A histidine on an exposed strand marks the binding site on the target, a UfSP1/2/DUB catalytic domain-containing protein from Calyptratae. Its backbone offers hydrogen bonds, and its ring offers a surface to pack against.

Target sequence: MAQCDVKDEAKAITLKTYAYDLLRHGIVESVALPEISLTSDADSNASYETQLTRGDFTYYHYGCDGFHDNGWGCAYRTLQSMASWILHKRQWHSQLNIPSLLEIQQTLVRIEDKPPRFVGSRDWIGALEVFYTVDTLYDVPCKILHVTKNDDLSKHVAELLKYFRDYGGLVMMGGDMDAASKGIAGIHSNGKESYLLVVDPHYSGGPVSIEDLISKGYIRWQNTKEFVDSSFYNLCLPYLK

Starting minibinder, 64 residues: MRIVIRIYLPDDDDSDDKRERRIRIIIEDNSVFAQSNDSSIDDRKVKKEILKRWMELIGERRRR

Predicted structure:
């Protein structure tokens, strides 16, 4: 075997092609598993509206392709999940069109958002970088929605309901004090209480079923009041019908 | 408040498809949206700079 310079190949070759697709097929078929509270129905005249992503996506998490990114890669993994949603929506079925973490970094350098040293670094990315990467790789426009510090996310529920109704994409959520980037795959609300369907990339174990991810809390309905009050959030909403 | 910015860029190619290049930025109280009808690197750079400035303005107000 000819010796390959791993650093040079990191610019062009993704490690995700070896193991990832075999570990991830279950999510695509099980995305819409919202938990609905029946106890509030028994005690309330409230009418809930539930809106989910429409279409399939693949769940990406820490280390899922053999690339070690614990502690810094969560926004990259969420971006990969968003990219998979875009590709399924367009009926582009090649997983080779999902960028590796290194390919995301290379994209940001190519469009002059980051200096060359960014490639191979462990630097975080946020909603702007997700916007730029989705725009550059897929030509999909996005909106960035800012949730100010100490706001309840409930102030944005009407807008999020409309987004999921009209577009139904997988949304990226990033923040500052709550630095754990995550996907948002739906909203469930009666106007008084609201829940976001969190798709959490922080799982770092080996092969896992969708059922196990749900039972372990990596795919969960989270009340808007349970997000971190001292954090702002930026949500990146892909506008693809 | 809603601000709509439309940026018209000259067509580098005077070929048979002479459509007008356009970048549209919509800025609202808590959001920014940016779209172009061309995927050129120049259009992406313009969108990038506007969004970067918007984010900096929000960040500076929240950071002391």
């Amino acid at each position: 075997m000819a010796q390959c310079d791993v650093k040079d190949e990191a610019k062009a070759i993704t490690l995700k092609t070896y193991a990832y697709d075999l570990l991830r097929h279950g999510i695509v078929e099980s995305v819409a598993l919202p938990e609905i509270s029946l106890t509030s129905d028994a005690d309330s005249n409230a009418s809930y509206e539930t809106q989910l992503t429409r279409g399939d996506f693949t769940y990406y998490h820490y280390g899922c392709d053999g690339f070690h990114d614990n502690g810094w890669g969560c926004a990259y993994r969420t971006l990969q999940s968003m990219a998979s949603w875009i590709l399924h929506k367009r009926q582009w079925h090649s997983q080779l069109n999902i960028p590796s973490l290194l390919e995301i970094q290379q994209t940001l350098v190519r469009i002059e958002d980051k200096p060359p040293r960014f490639v191979g670094s462990r630097d975080w990315i946020g909603a702007l970088e997700v916007f730029y990467t989705v725009d550059t790789l897929y030509d999909v426009p996005c909106k960035i929605l800012h949730v100010t510090k100490n706001d309840d996310l409930s102030k944005h529920v009407a807008e999020l309901l409309k987004y999921f109704r009209d577009y139904g994409g997988l949304v990226m959520m990033g923040g500052d004090m709550d630095a754990a980037s995550k996907g948002i795959a739906g909203i469930h609300s009666n106007g008084k209480e609201s829940y976001l369907l969190v798709v959490d990339p922080h799982y770092s174990g080996g092969p896992v079923s969708i059922e196990d991810l749900i039972s372990k809390g990596y795919i969960r309905w989270q009340n808007t009041k349970e997000f971190v009050d001292s954090s702002f959030y930026n949500l990146c909403l892909p506008y693809l019908k | 408040m809603r601000i709509v910015i439309r940026i018209y860029l000259p067509d580098d190619d005077d070929s048979d498809d002479k459509r007008e290049r356009r970048i549209r930025i919509i800025i609202e109280d808590n959001s920014v949206f940016a779209q172009s009808n061309d995927s050129s690197i120049d259009d992406r750079k313009v969108k990038k700079e506007i969004l970067k400035r918007w984010m900096e303005l929000i960040g500076e107000r929240r950071r002391r």

Every structure and binding outcome here is computed rather than measured.

The histidine is H146; residues numbered above 100 are the target's, and the others are the binder's. Initially, binder N30 and V32 form backbone hydrogen bonds with H146 and I144, while a binder helix lies across L128, F131 and Y132, with lysines reaching nearby acidic residues. This design is the first incumbent, the best so far, on which edits are made.

## Trial 1

E28R/K47I/K48L is predicted to bind worse. Strand residue 28 loses its salt bridge to K143, and helix residue 47 trades one with D135 for packing on F131. L48 keeps D113 and Y132 but releases I111. New salt bridges from R44 and K52 apparently do not compensate.

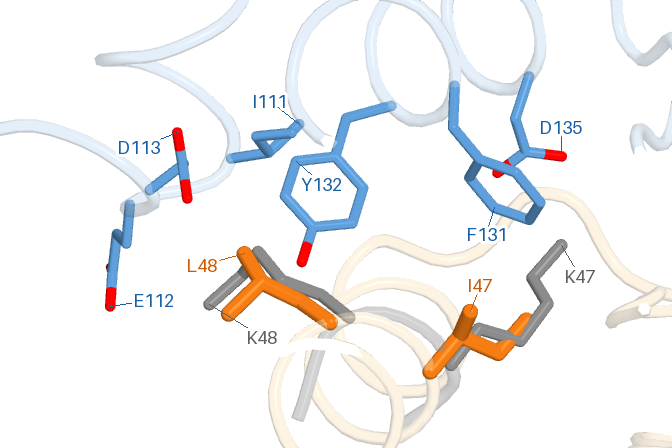
K47I/K48L near target I111, D113, F131, Y132 and D135, with old side chains gray, new ones orange and target residues blue. Throughout, dashed lines are the polar contacts of just the one model drawn; the text goes by what most predictions agree on, which may be fewer bonds.

## Trial 2

N30D/M55I gives a predicted loss. In the loop, D30 retains the backbone bond to H146 and adds a salt bridge to K155. In the helix, I55 keeps L128 but loses N234, and I41 leaves I111. Isoleucine may lack methionine's reach, although the two edits cannot be separated.

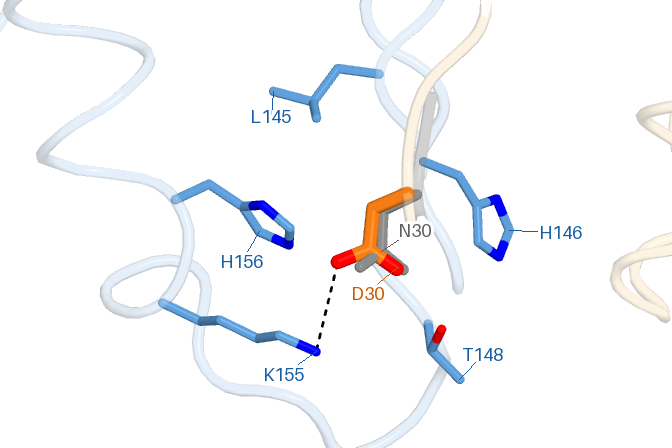
N30D beside target H146, K155 and H156.

## Trial 3

R44K/K48E/M55Y is expected to hurt greatly. The binder cannot be placed reliably, so its new contacts are unknown. In the incumbent these helix positions meet T136, the I111/D113/Y132 patch and L128/N234, respectively. Glutamate at 48 could repel D113, and tyrosine may fit poorly at 55.

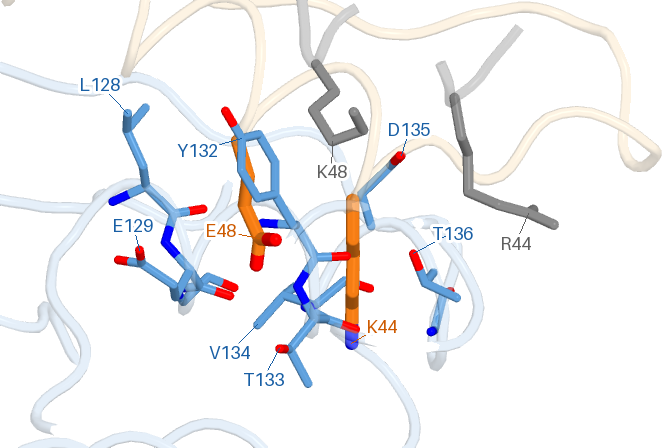
R44K/K48E laid onto the incumbent's pose, near target Y132, D135 and T136.

## Trial 4

E28A/K45M/L51G brings a large predicted loss, leaving the pose uncertain. The edits remove the charges that pair with K143 and E112, along with the leucine that covers L128 and F131. Glycine may also destabilize the helix.

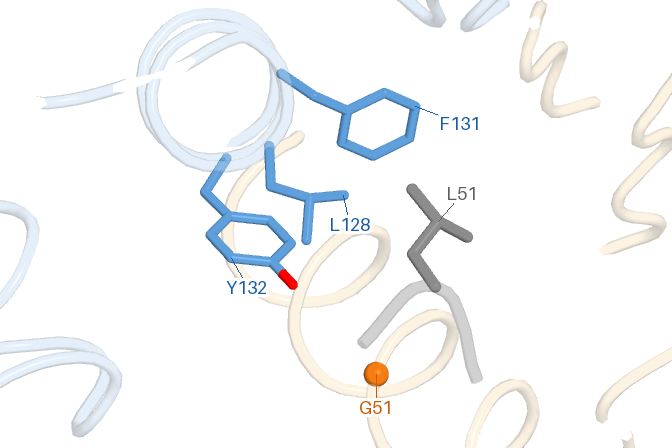
L51G overlaid on the incumbent's pose, facing target L128, F131 and Y132.

## Trial 5

K45R/K47E/K52L is predicted to bind far worse, and no dependable pose emerges. Of these helix edits, K45R preserves the charge facing E112, and K52L replaces a residue that only grazes L128 and Y132. K47E is the likeliest culprit, because it turns the partner of D135 into a like charge.

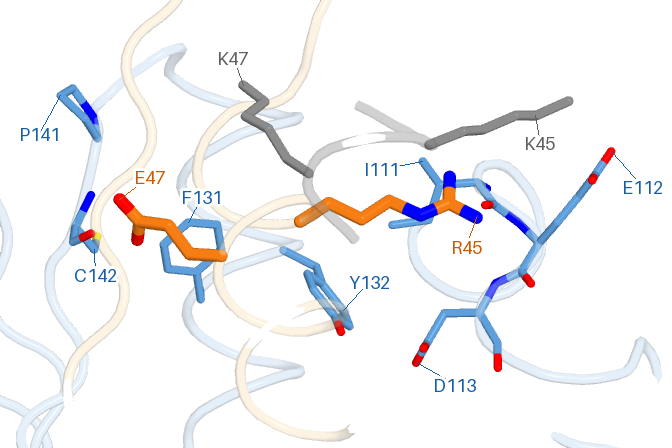
K45R/K47E on the incumbent's pose, with target E112, F131 and Y132.

## Trial 6

E28Q/K48E/M55E is predicted to impair binding severely. Without a trustworthy pose, only the old contacts offer clues. Glutamine cannot sustain the salt bridge to K143, while the new glutamates would sit beside acidic D113 and hydrophobic L128, both plausibly poor neighbours.

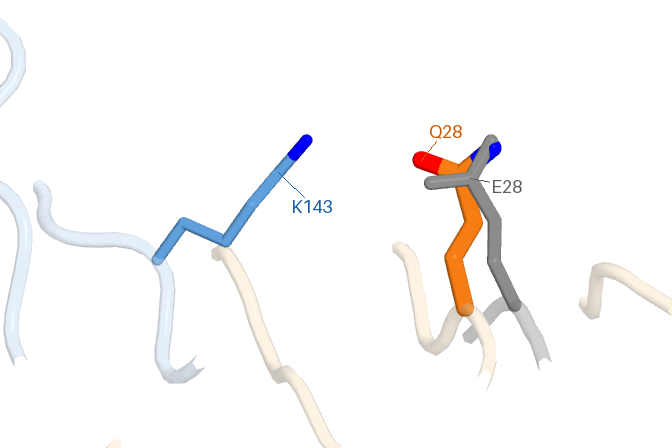
E28Q superimposed on the incumbent's pose beside target K143.

## Trial 7

For S31H/F33Y, the predicted loss is large, and the binder's placement is unresolved. In the incumbent's pairing strand, S31 rests against K143 and L145, and F33 against P141, C142, K143 and Y239. Both replacements are larger and may crowd the strands apart.

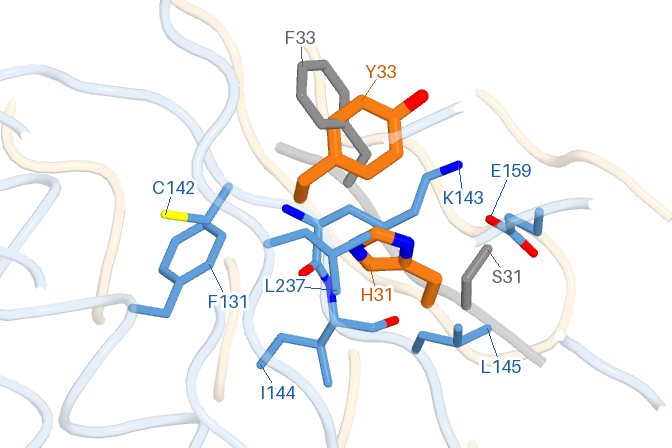
S31H/F33Y laid onto the incumbent's pose along target C142, K143, I144 and L145.

## Trial 8

E28V/K52R is expected to hurt badly. V28 finds no lasting contact, and R52, like the lysine, merely brushes L128 and Y132. Packing of N30 on H156 and I41 on I111 also disappears. As with the other replacements of E28, losing the K143 salt bridge is a plausible cost.

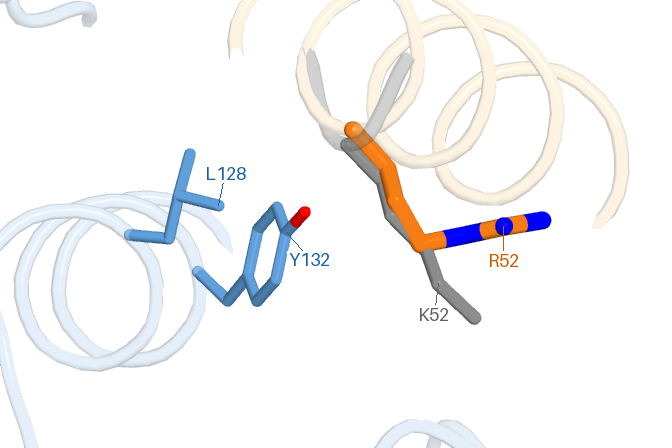
K52R near target L128 and Y132.

## Trial 9

F33L/R44H is predicted to improve binding. L33 keeps all of phenylalanine's partners, so an aromatic ring seems unnecessary there. Whereas R44 only rests on T136, H44 also contacts D135 and hydrogen-bonds to it and D139, suggesting that a compact donor suits this acidic patch. Elsewhere, K45 gains I111, K48 bonds to the E112 backbone, and M55 loses N234. Neither edit is tested alone, and both pass into the new incumbent.

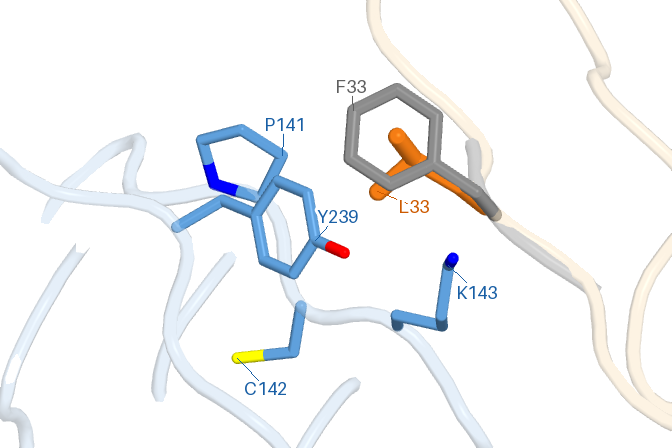
F33L among target P141, C142, K143 and Y239.

## Trial 10

S31E/R63V is predicted to bind much worse, with no reliable placement. The small serine against K143 and L145 is again enlarged, and the tail loses an arginine that lies against acidic D176. Crowding, lost charge complementarity or both could be responsible.

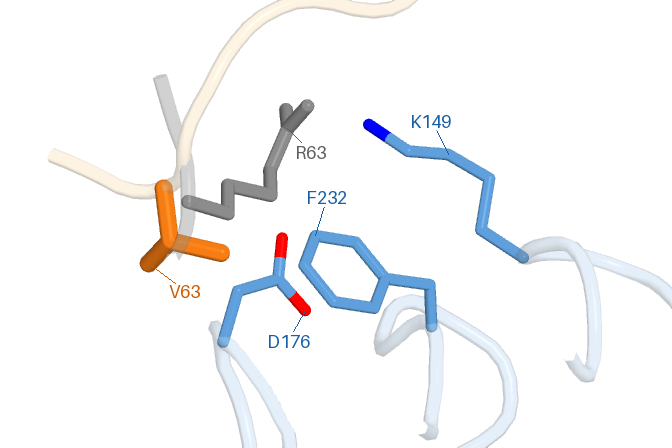
R63V overlaid on the incumbent's pose, near target K149, D176 and F232.

## Trial 11

H44D/K45S/K52T produces a large predicted loss and an uncertain pose. Aspartate replaces the histidine bonded to D135 and D139, probably introducing repulsion. Serine gives up the salt bridge to E112, whereas K52 has only a glancing contact with Y132 to lose.

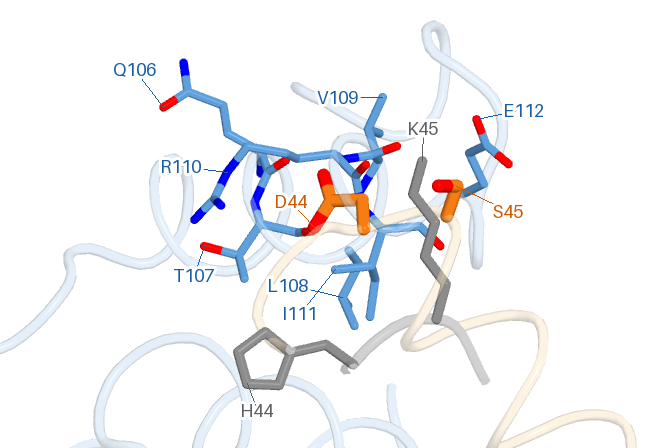
H44D/K45S on the incumbent's pose, with target residues Q106 to E112.

## Trial 12

K48R/I58V/R62D yields a predicted gain. In the tail, the incumbent's R62 has no persistent contact, but D62 settles against G126, A127, G174, G175 and N234, hydrogen-bonding to N234 and the A127 backbone. A short acceptor plausibly suits this glycine-lined recess. In the helix, R48 keeps I111 and Y132 but loses E112 and D113, and V58 stays on H146. K47 adds a salt bridge to D139, while K45 loses its packing. D62 offers the clearest explanation but is not isolated; all three edits carry forward.

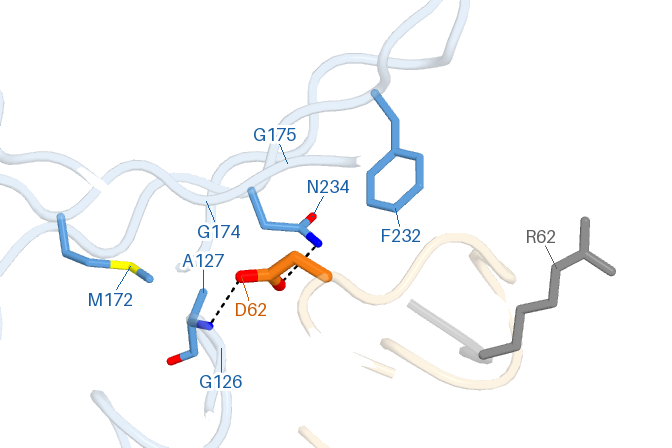
R62D, with the old binder laid onto the new pose, among target G126, A127, G174, G175 and N234.

## Trial 13

D14G/A34L leaves predicted binding essentially unchanged. Loop position 14 has no stable target contact in either form. On the strand, A34 only skims P141, whereas L34 meets F131 and forms a backbone bond with C142. L51 gains packing, but W54 loses H146 and M55 loses N234, so the changes may cancel. The incumbent stays.

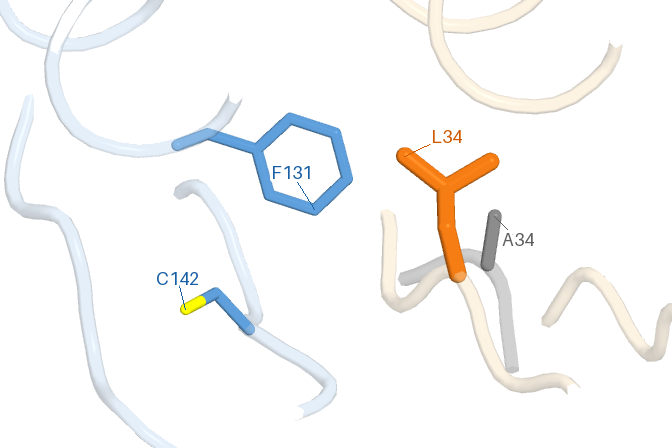
A34L beside target F131 and C142.

## Trial 14

A34L/M55Y is predicted to impair binding greatly. L34 again reaches F131, and Y55 adds I144 to methionine's partners, L128 and N234. However, S39 and K47 lose their bonds to D139. Since A34L is tolerated in the preceding trial, suspicion falls on tyrosine, whose rigid ring may shift the helix despite the added packing.

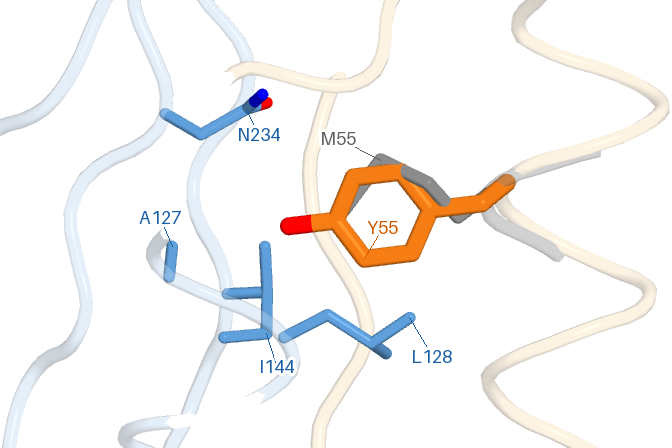
M55Y among target A127, L128, I144 and N234.

## Trial 15

V32I/M55D is expected to hurt. I32 preserves the strand's backbone bond to I144, but D55 loses N234 and puts a charge against hydrophobic L128. The salt bridge from K47 to D139 also goes. As with the other substitutions at 55, methionine's flexible, nonpolar reach may be what is missing.

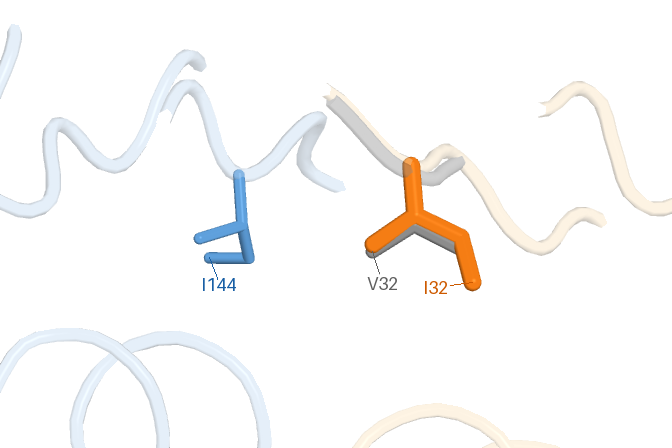
V32I against target I144.

## What the target wants

The best design overall comes from trial 12 and is predicted to bind better than the start, from which it differs by F33L/R44H/K48R/I58V/R62D.

Final sequence: MRIVIRIYLPDDDDSDDKRERRIRIIIEDNSVLAQSNDSSIDDHKVKREILKRWMELVGERDRR

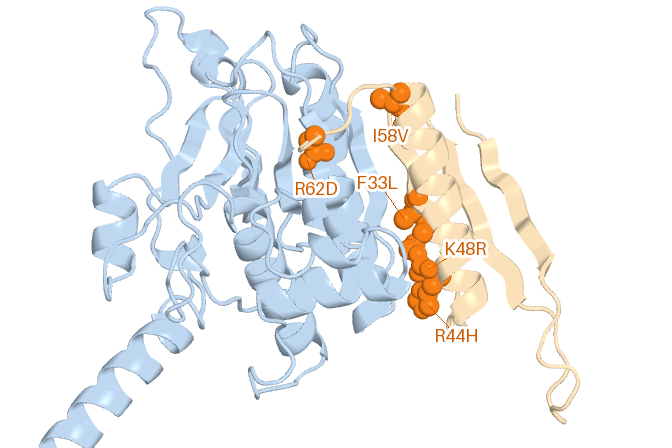
The final complex, with the target pale blue, the binder pale orange and side chains that differ from the start as orange spheres.

The predictions favor backbone pairing of binder positions 30 and 32 with target H146 and I144, supported by glutamate at 28 for K143, a small residue at 31 and leucine at 33. Along the helix, they favor histidine at 44 and lysine at 47 facing D135 and D139, and a long, positive side chain at 48 against I111 and Y132. Hydrophobic L51, W54, M55 and V58 cover F131, I144, L128 and H146. In the tail, they favor aspartate at 62 for A127 and N234.

Because edits come in groups, these preferences remain inferences. The predictions argue against acidic residues at 44, 47, 48 or 55, larger residues at 31, glycine at 51, and replacing E28 or M55.